Designing a nanobody against a dioxygenase ferredoxin subunit

How does a binder grip a surface where acidic side chains and exposed backbone lie beside a hydrophobic patch? Polar groups need partners to replace the water they lose, while nonpolar ones need a close fit. That is the problem posed by this site on the 3-phenylpropionate/trans-cinnamate dioxygenase ferredoxin subunit from Bacillaceae.

The target sequence: MEGYTCIDKVESFEDGDMDNYKVNGYDILLSCVSGDFYAVEAICTHEYAELADGDLEDYFVTCPLHFACFDVRDGSVKDPPATKSLQTFEVRVEDNLIWISNSPKEVRT

The starting binder, a nanobody of 121 residues: QVQLQESGGGLVQAGGSLRLSCAASGRTDSIISKGWFRQAPGTEREFVAAIGPKTGYTYYADSVKGRFTISIDKAKNTVYLQMNSLKPEDTAVYYCAAIAKISERRSKLYWGQGTQVTVSS

Co-folded model of the target and the binder:
């Protein structure tokens, strides 16, 4: 799939699972919620902390460093102390394979 | 499984100090972060401080910076919150929290039962 990188199989994930991947130089968190997949930046914005080590409840990931909460669907900040949203990436599922876009989604200012 | 037990709450006059403790038990080697939250009546629970037990990084809410200090005793699996220069606005139930790995692709947020801190003016 042009413009995308294959990272894993759908069958490798259960709902509530998260894992880290590297795609075209980006560090990506993949999350599985209700059978759907969402891709955001893997590193919390102020300090090195892998969001894959956080708690995922519904669509909300809690950062393990400072307990900030983000919506994995659009990267938006749910609660302080975080103030900066996460970049997001397109996810496609084809033939039981998970593909992530090589570049983040365009952010509308 | 991780269990968290807070202690050290109580009544103190404004300007005073308290030290809270949170002892962790169970699969404590899977803990990747520990922190403190608080909740006053009629408010949402708010973040106070966090520490990474392996990295040593600390993080504080703006409202407590310079007054509160989080620290850890790895040998006792215990995190502390030293609260100095206490104000009536610090009155709340204080909750210990931990994030721990439960499988390769999943972590879980655990809570203690809470300890009451009351600061009288």
């Amino acid at each position: 799939m042009e413009g995308y990188t294959c990272i894993d199989k759908v069958e490798s994930f259960e709902d509530g699972d998260m894992d880290n991947y590297k795609v075209n130089g980006y560090d990506i968190l993949l999350s599985c919620v209700s059978g759907d997949f969402y891709a955001v930046e893997a590193i919390c914005t102020h300090e090195y902390a892998e969001l894959a080590d956080g708690d995922l409840e519904d669509y909300f990931v809690t950062c393990p460093l400072h307990f900030a909460c983000f919506d994995v669907r659009d990267g938006s900040v749910k609660d302080p102390p975080a103030t900066k949203s996460l970049q997001t990436f397109e996810v496609r599922v084809e033939d039981n394979l998970i593909w992530i876009s090589n570049s983040p989604k365009e952010v509308r200012t | 499984q991780v269990q968290l037990q807070e202690s050290g709450g109580g009544l103190v006059q404004a300007g005073g100090s308290l030290r809270l403790s949170c002892a962790a038990s169970g699969r404590t080697d899977s803990i990747i972060s520990k922190g403190w939250f608080r909740q006053a009546p009629g408010t949402e629970r708010e973040f106070v401080a966090a520490i990474g037990p392996k990295t040593g990084y600390t993080y504080y809410a703006d409202s407590v910076k310079g007054r509160f200090t989080i620290s850890i005793d790895k040998a006792k699996n215990t995190v502390y919150l030293q609260m100095n220069s206490l104000k009536p606005e610090d009155t709340a139930v204080y909750y210990c929290a931990a994030i721990a790995k439960i499988s390769e692709r999943r972590s879980k947020l655990y809570w203690g039962q809470g300890t009451q801190v009351t600061v009288s003016s």

Every structure and outcome here reflects a computer prediction of the interface, not a laboratory measurement. Numbering runs sequentially along each chain and follows no antibody scheme.

At the start, the binder's F37, F47, A50, I99 and L109 help surround the target's F67, while K101, R105 and R106 in CDR3 form salt bridges with target aspartates. Each step mutates the best binder so far, called the reference, and is compared with it.

1. What does L109->M do in CDR3? It is predicted to be neutral. Methionine keeps leucine's contacts with the target's D55 and F67 and also reaches T62. The extra touch from this more flexible side chain brings no evident gain, so the reference keeps leucine.

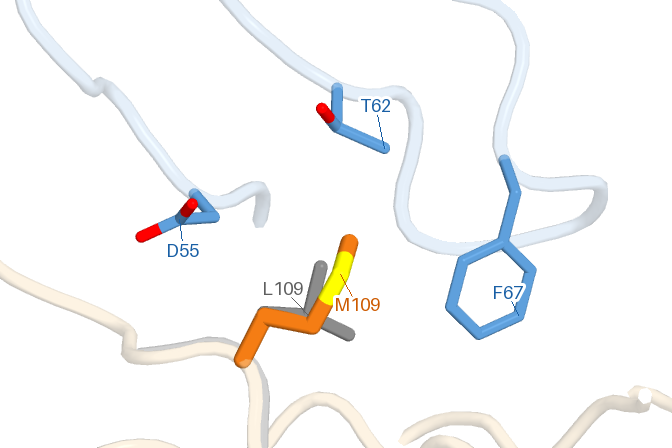
L109->M beside the target's D55, T62 and F67, with the old side chain gray, the new one orange and target residues blue. In every panel, a dashed line is a polar contact in that particular model; some don't hold up in repeat predictions, and the text doesn't count them.

2. How does I32->P in CDR1 fare? The modelled interaction stays about the same. Isoleucine rests against the target's D53 and P64, whereas proline makes no lasting contact, and the binder's R105 also loses its hydrogen bond to target Y21. These contacts appear dispensable, but the mutation is not kept.

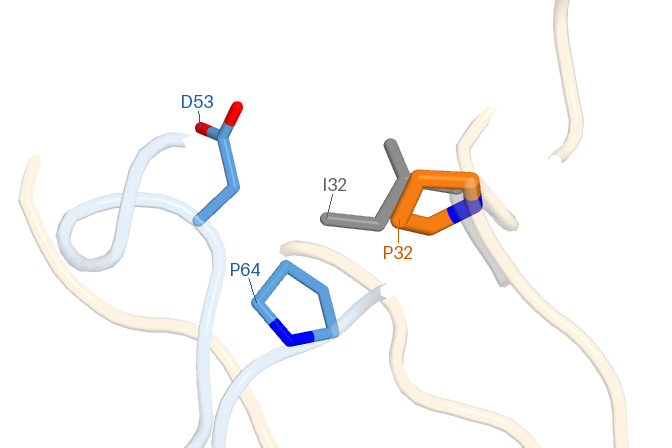
I32->P with the target's D53 and P64.

3. What follows from S33->G + Y59->H, in CDR1 and CDR2? The prediction is again neutral, and the reference stands. Glycine gives up serine's hydrogen bond to the backbone of target P64 and only grazes P64 and F67. Histidine, aromatic like the tyrosine it replaces, still lies against target H66.

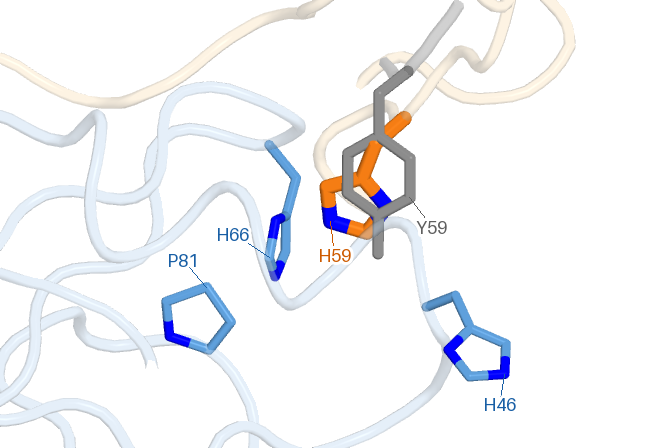
Y59->H with the target's H46, H66 and P81.

4. And S33->R + R105->Y, in CDR1 and CDR3? The modelled interaction gets much weaker, and the pair is dropped. In the reference, R105 forms salt bridges with the target's D8 and D19 and a hydrogen bond to the backbone of S12. Tyrosine cannot supply that charge, and arginine at binder position 33 may crowd target P64. The variant has no reliable placement, so either or both could be responsible.

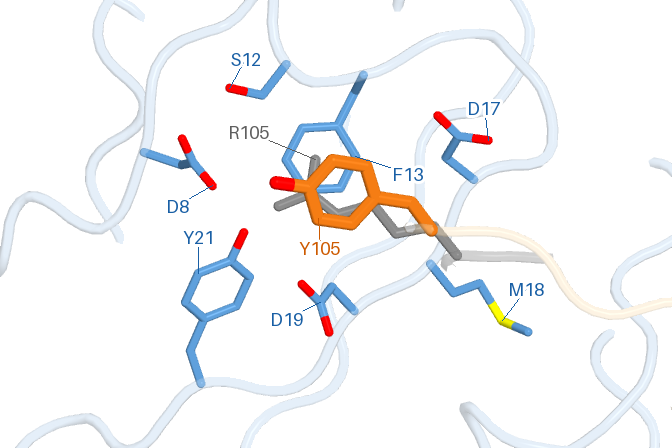
R105->Y with target residues including D8, S12, D19 and Y21.

5. Does I32->M change the picture? Its predicted effect is neutral. Methionine still touches the target's D53 but leaves P64, while the binder's Y59 picks up target H46. The reference retains isoleucine.

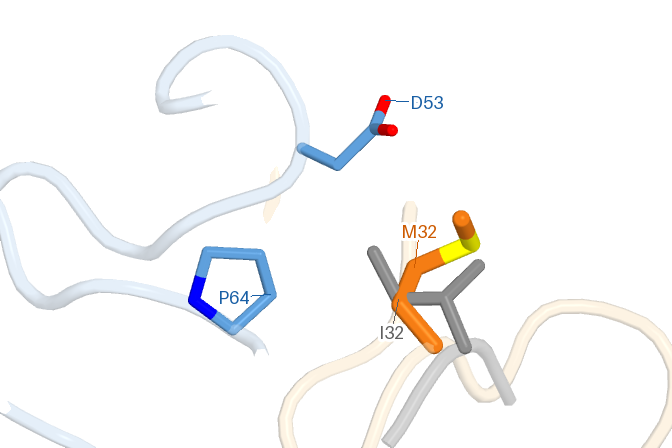
I32->M near the target's D53 and P64.

6. What about P53->V in the binder's CDR2? The modelled strength hardly moves, so proline stays. Neither side chain touches the target consistently. Elsewhere, binder S33 stops packing against target P64, and binder I99 against target G54, at no apparent cost.

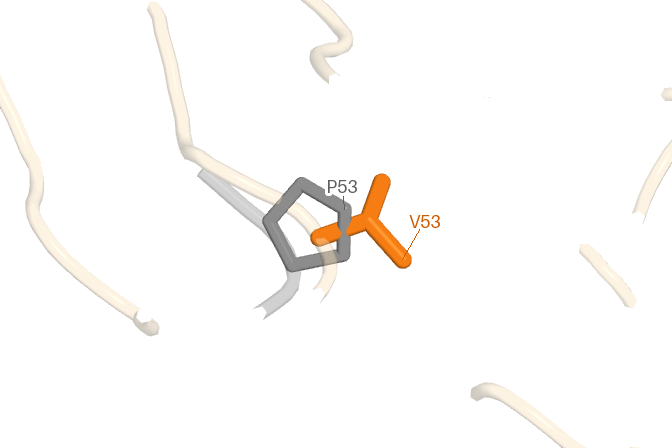
P53->V, with no target residue near enough to be drawn.

7. How does the binder respond to A50->L + K101->Y, in CDR2 and CDR3? The pair is predicted to be deleterious and is set aside. The small A50 sits against the target's F67, and K101 pairs with target D53. Leucine may be too bulky there, and tyrosine removes a complementary charge. With the variant's position uncertain and both mutations made together, these remain inferences.

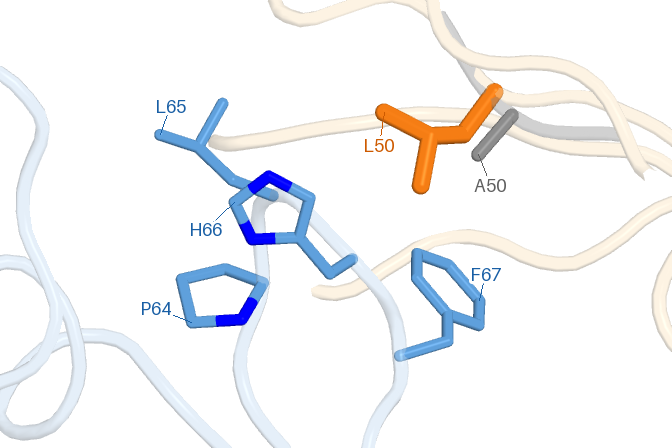
A50->L with the target's P64, L65, H66 and F67.

8. Does I32->L make a difference? In the prediction, essentially none, and the reference is unchanged. Leucine meets the target's D53 but not P64. Proline, methionine and leucine all match isoleucine here, which suggests that this position contributes little.

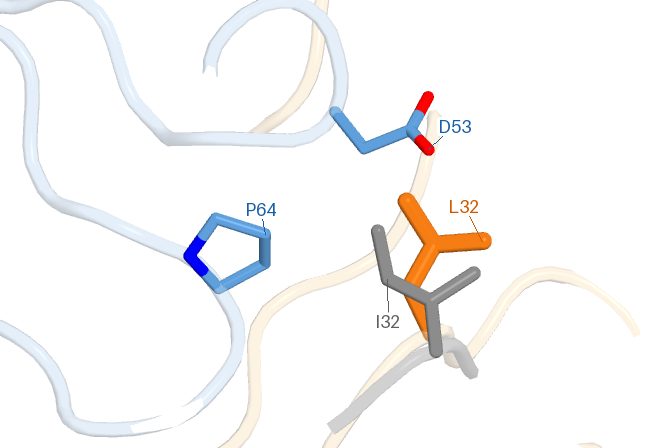
I32->L beside the target's D53 and P64.

9. What happens with K101->R + R106->K in CDR3? The modelled interaction gets stronger, and both mutations enter the reference. R101 preserves the salt bridge to the target's D53. K106 gives up arginine's hydrogen bond to the backbone of target D15, but now forms salt bridges with E14 as well as D17. Meanwhile, binder S33 loses its packing against target P64 and F67. The added charge pair plausibly suits this acidic loop, although neither mutation can be credited alone.

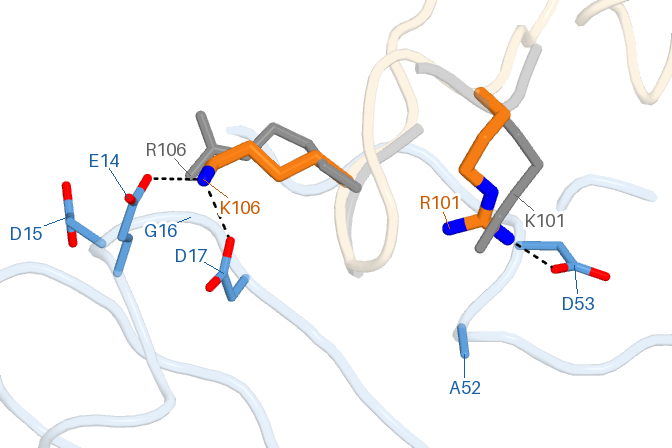
K101->R + R106->K with target residues including E14, D15, D17 and D53.

10. Where does S33->V + R105->L lead? It is predicted to be strongly deleterious and is discarded. No dependable bound arrangement emerges. Valine lacks the hydroxyl that lets serine bond to the backbone of target P64, and leucine cannot pair with target D8 and D19. Since step 3 tolerates losing that serine, the missing arginine is the likelier cause, though crowding by valine cannot be excluded.

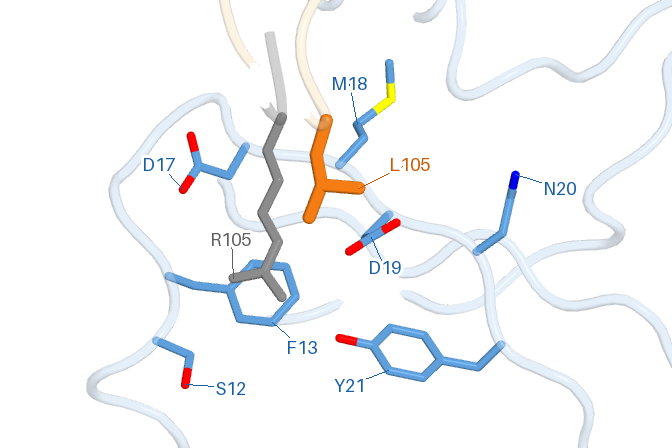
R105->L, laid onto the earlier design's pose, with target residues including S12, F13, M18 and D19.

11. How does L109->M behave in the current reference? It comes out neutral in the model and is not adopted. Methionine again adds the target's T62 to its contacts with D55 and F67, while a hydrogen bond from leucine's backbone to target D55 disappears.

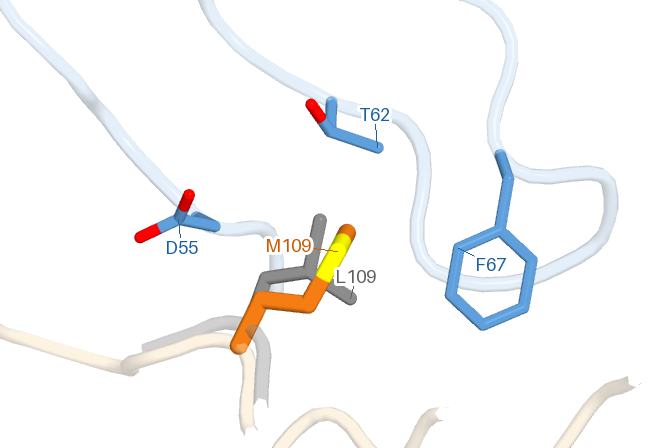
L109->M with the target's D55, T62 and F67.

12. What is the effect of G35->K in CDR1? The modelled interaction becomes far weaker, so glycine remains. With no side chain, G35 just brushes the target's F67. The variant cannot be placed with confidence, but a long, charged lysine probably intrudes on the space that this nonpolar ring occupies. A residue can matter for the room it leaves.

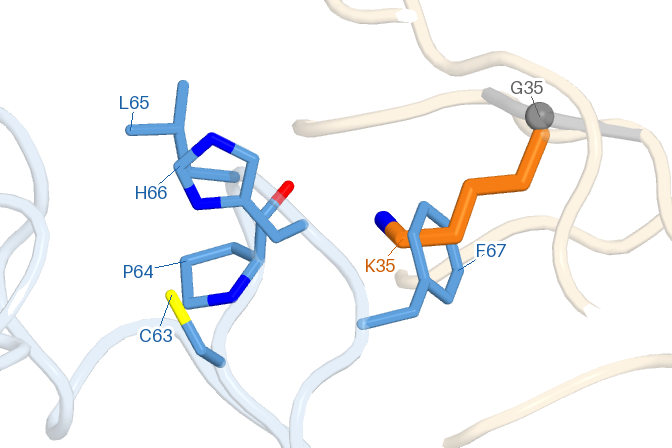
G35->K, laid onto the earlier design's pose, with target residues C63 through F67.

13. And G52->L in CDR2? This mutation is predicted to be beneficial and joins the reference. Glycine makes no steady contact, whereas leucine settles against the target's P64 and L65. Binder S33 also regains its packing with target P64, and binder Y57 meets target Y48. Leucine seems to fill a vacant space beside nonpolar residues, shielding them from water.

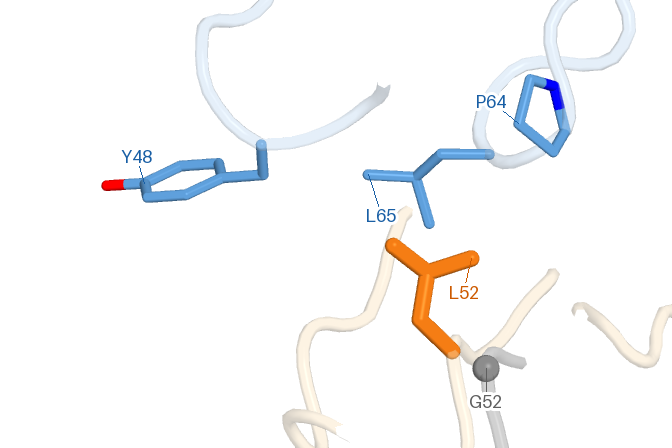
G52->L with the target's Y48, P64 and L65.

14. What comes of L52->A + Y57->W, both in CDR2? The modelled interaction gets weaker, and neither is kept. Alanine no longer reaches the target's P64 and L65, and tryptophan only skims Y48 and L65. Binder A97 gains contact with target F67 and binder L109 a hydrogen bond to target D55, but these do not compensate. Lost leucine packing would fit step 13, though tryptophan may share the blame.

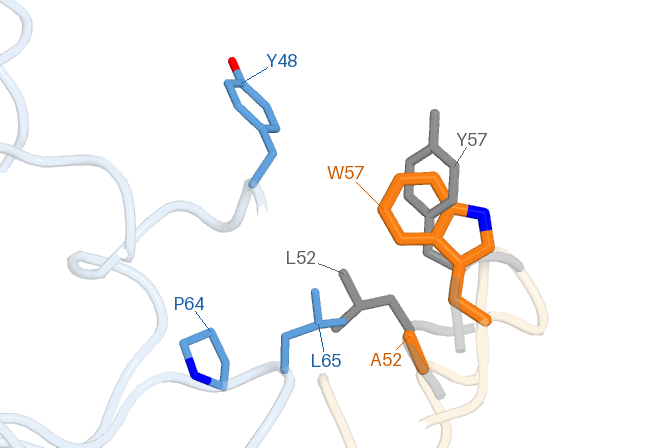
L52->A + Y57->W near the target's Y48, P64 and L65.

15. With L52 in the binder, what does L109->M do? Once more the predicted effect is neutral, and leucine stays. Methionine touches the target's D55, T62 and F67 as before, while binder F47 loses contact with target H66. Across three backgrounds, reaching T62 offers no net advantage.

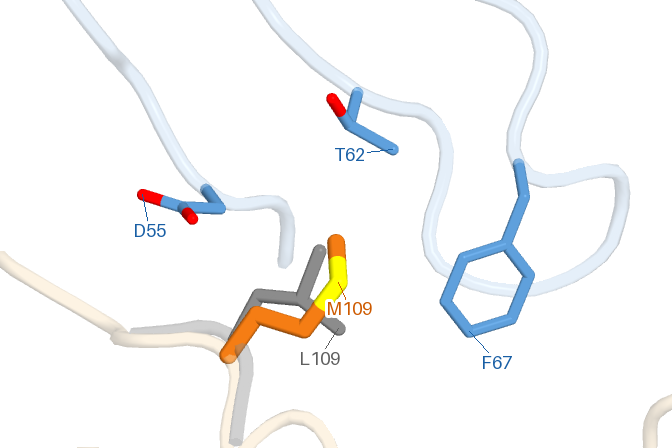
L109->M alongside the target's D55, T62 and F67.

16. How does K106->N + K108->V in CDR3 turn out? The prediction is deleterious, so both lysines remain. Asparagine loses the salt bridges to the target's E14 and D17, while binder position 108 scarcely meets target D55 with either side chain. Binder L52 also trades target P64 for Y48. The broken bridges are the likeliest explanation, but removing either positive charge could reduce attraction to this acidic surface.

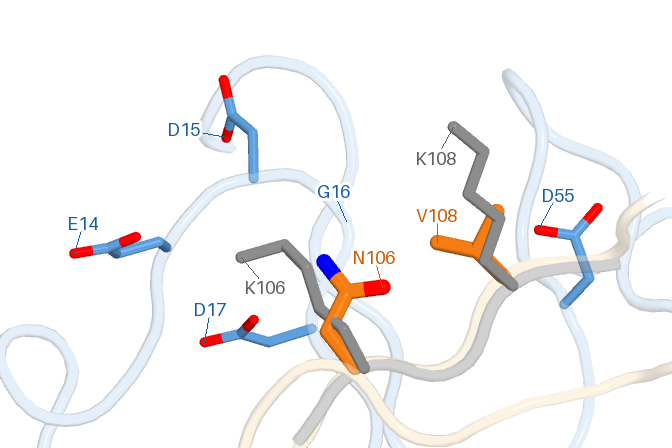
K106->N + K108->V with the target's E14, D15, G16, D17 and D55.

17. What does S107->N do in CDR3? It strengthens the modelled interaction and is carried forward. Serine makes only glancing contact with the target stretch from A52 to L56. Asparagine forms hydrogen bonds to the backbone of target A52 and G54, probably because its amide reaches groups that serine's shorter side chain cannot hold steadily.

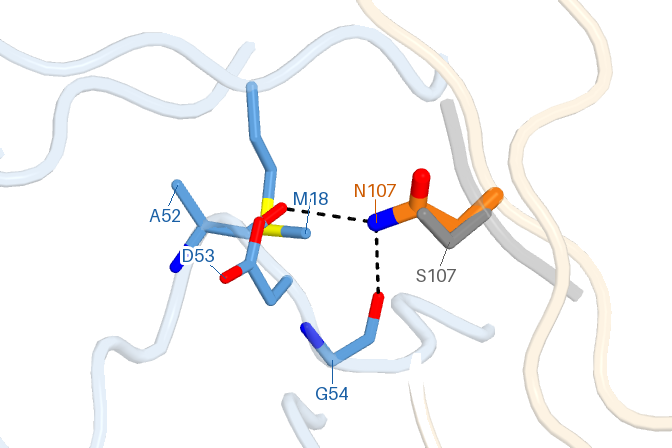
S107->N with the target's M18, A52, D53 and G54.

18. Does Y59->F in CDR2 alter the outcome? It is predicted to be neutral, and tyrosine stays. Phenylalanine keeps the contacts with the target's E47, L65 and H66 but loses H46. The hydroxyl therefore seems to add little.

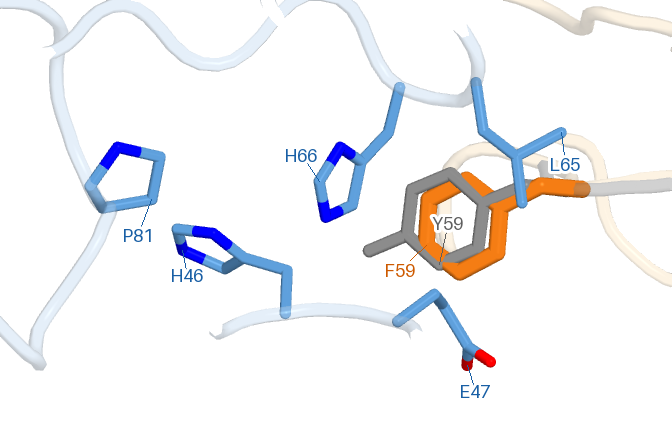
Y59->F with the target's H46, E47, L65, H66 and P81.

The best design is the reference from step 17, carrying G52->L + K101->R + R106->K + S107->N. Its modelled interaction is much stronger than that of the starting nanobody, although confidence in the predicted interface is only moderate.

Its sequence: QVQLQESGGGLVQAGGSLRLSCAASGRTDSIISKGWFRQAPGTEREFVAAILPKTGYTYYADSVKGRFTISIDKAKNTVYLQMNSLKPEDTAVYYCAAIARISERKNKLYWGQGTQVTVSS

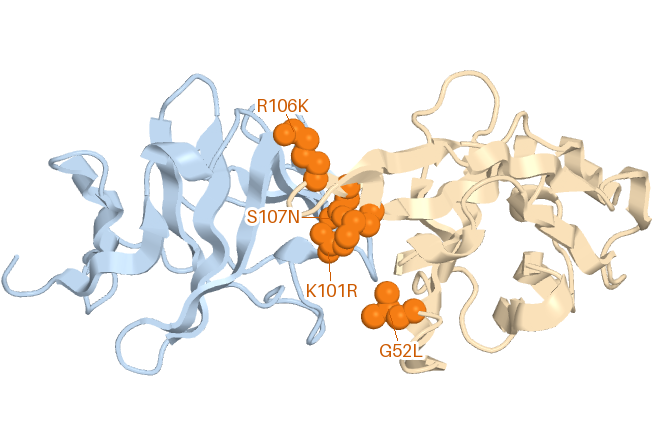
The whole final complex, with the target pale blue, the binder pale orange and the side chains that differ from the start as orange spheres.

What, then, does this target want from a binder? Over its acidic surface, the predictions favor a positively charged CDR3: R105 facing target D8 and D19, K106 facing target E14 and D17, and R101 facing target D53. Each of these positions is mutated only alongside another, so their individual shares remain uncertain. Nearby, the predictions favor asparagine at binder position 107, where it can hydrogen bond to the target's backbone.

At the hydrophobic patch, they favor leucine at binder position 52 against target P64 and L65. The binder's F37, F47 and I99 enclose target F67, with the small G35 and A50 apparently leaving room for its ring. There is latitude at binder position 32, and either tyrosine or phenylalanine serves at 59, as does leucine or methionine at 109.

The predictions argue against lysine at binder position 35 and against stripping positive charge from CDR3. More tentatively, since the evidence comes from paired mutations, they discourage larger side chains at binder positions 33 and 50 and shrinking the leucine at 52 to alanine.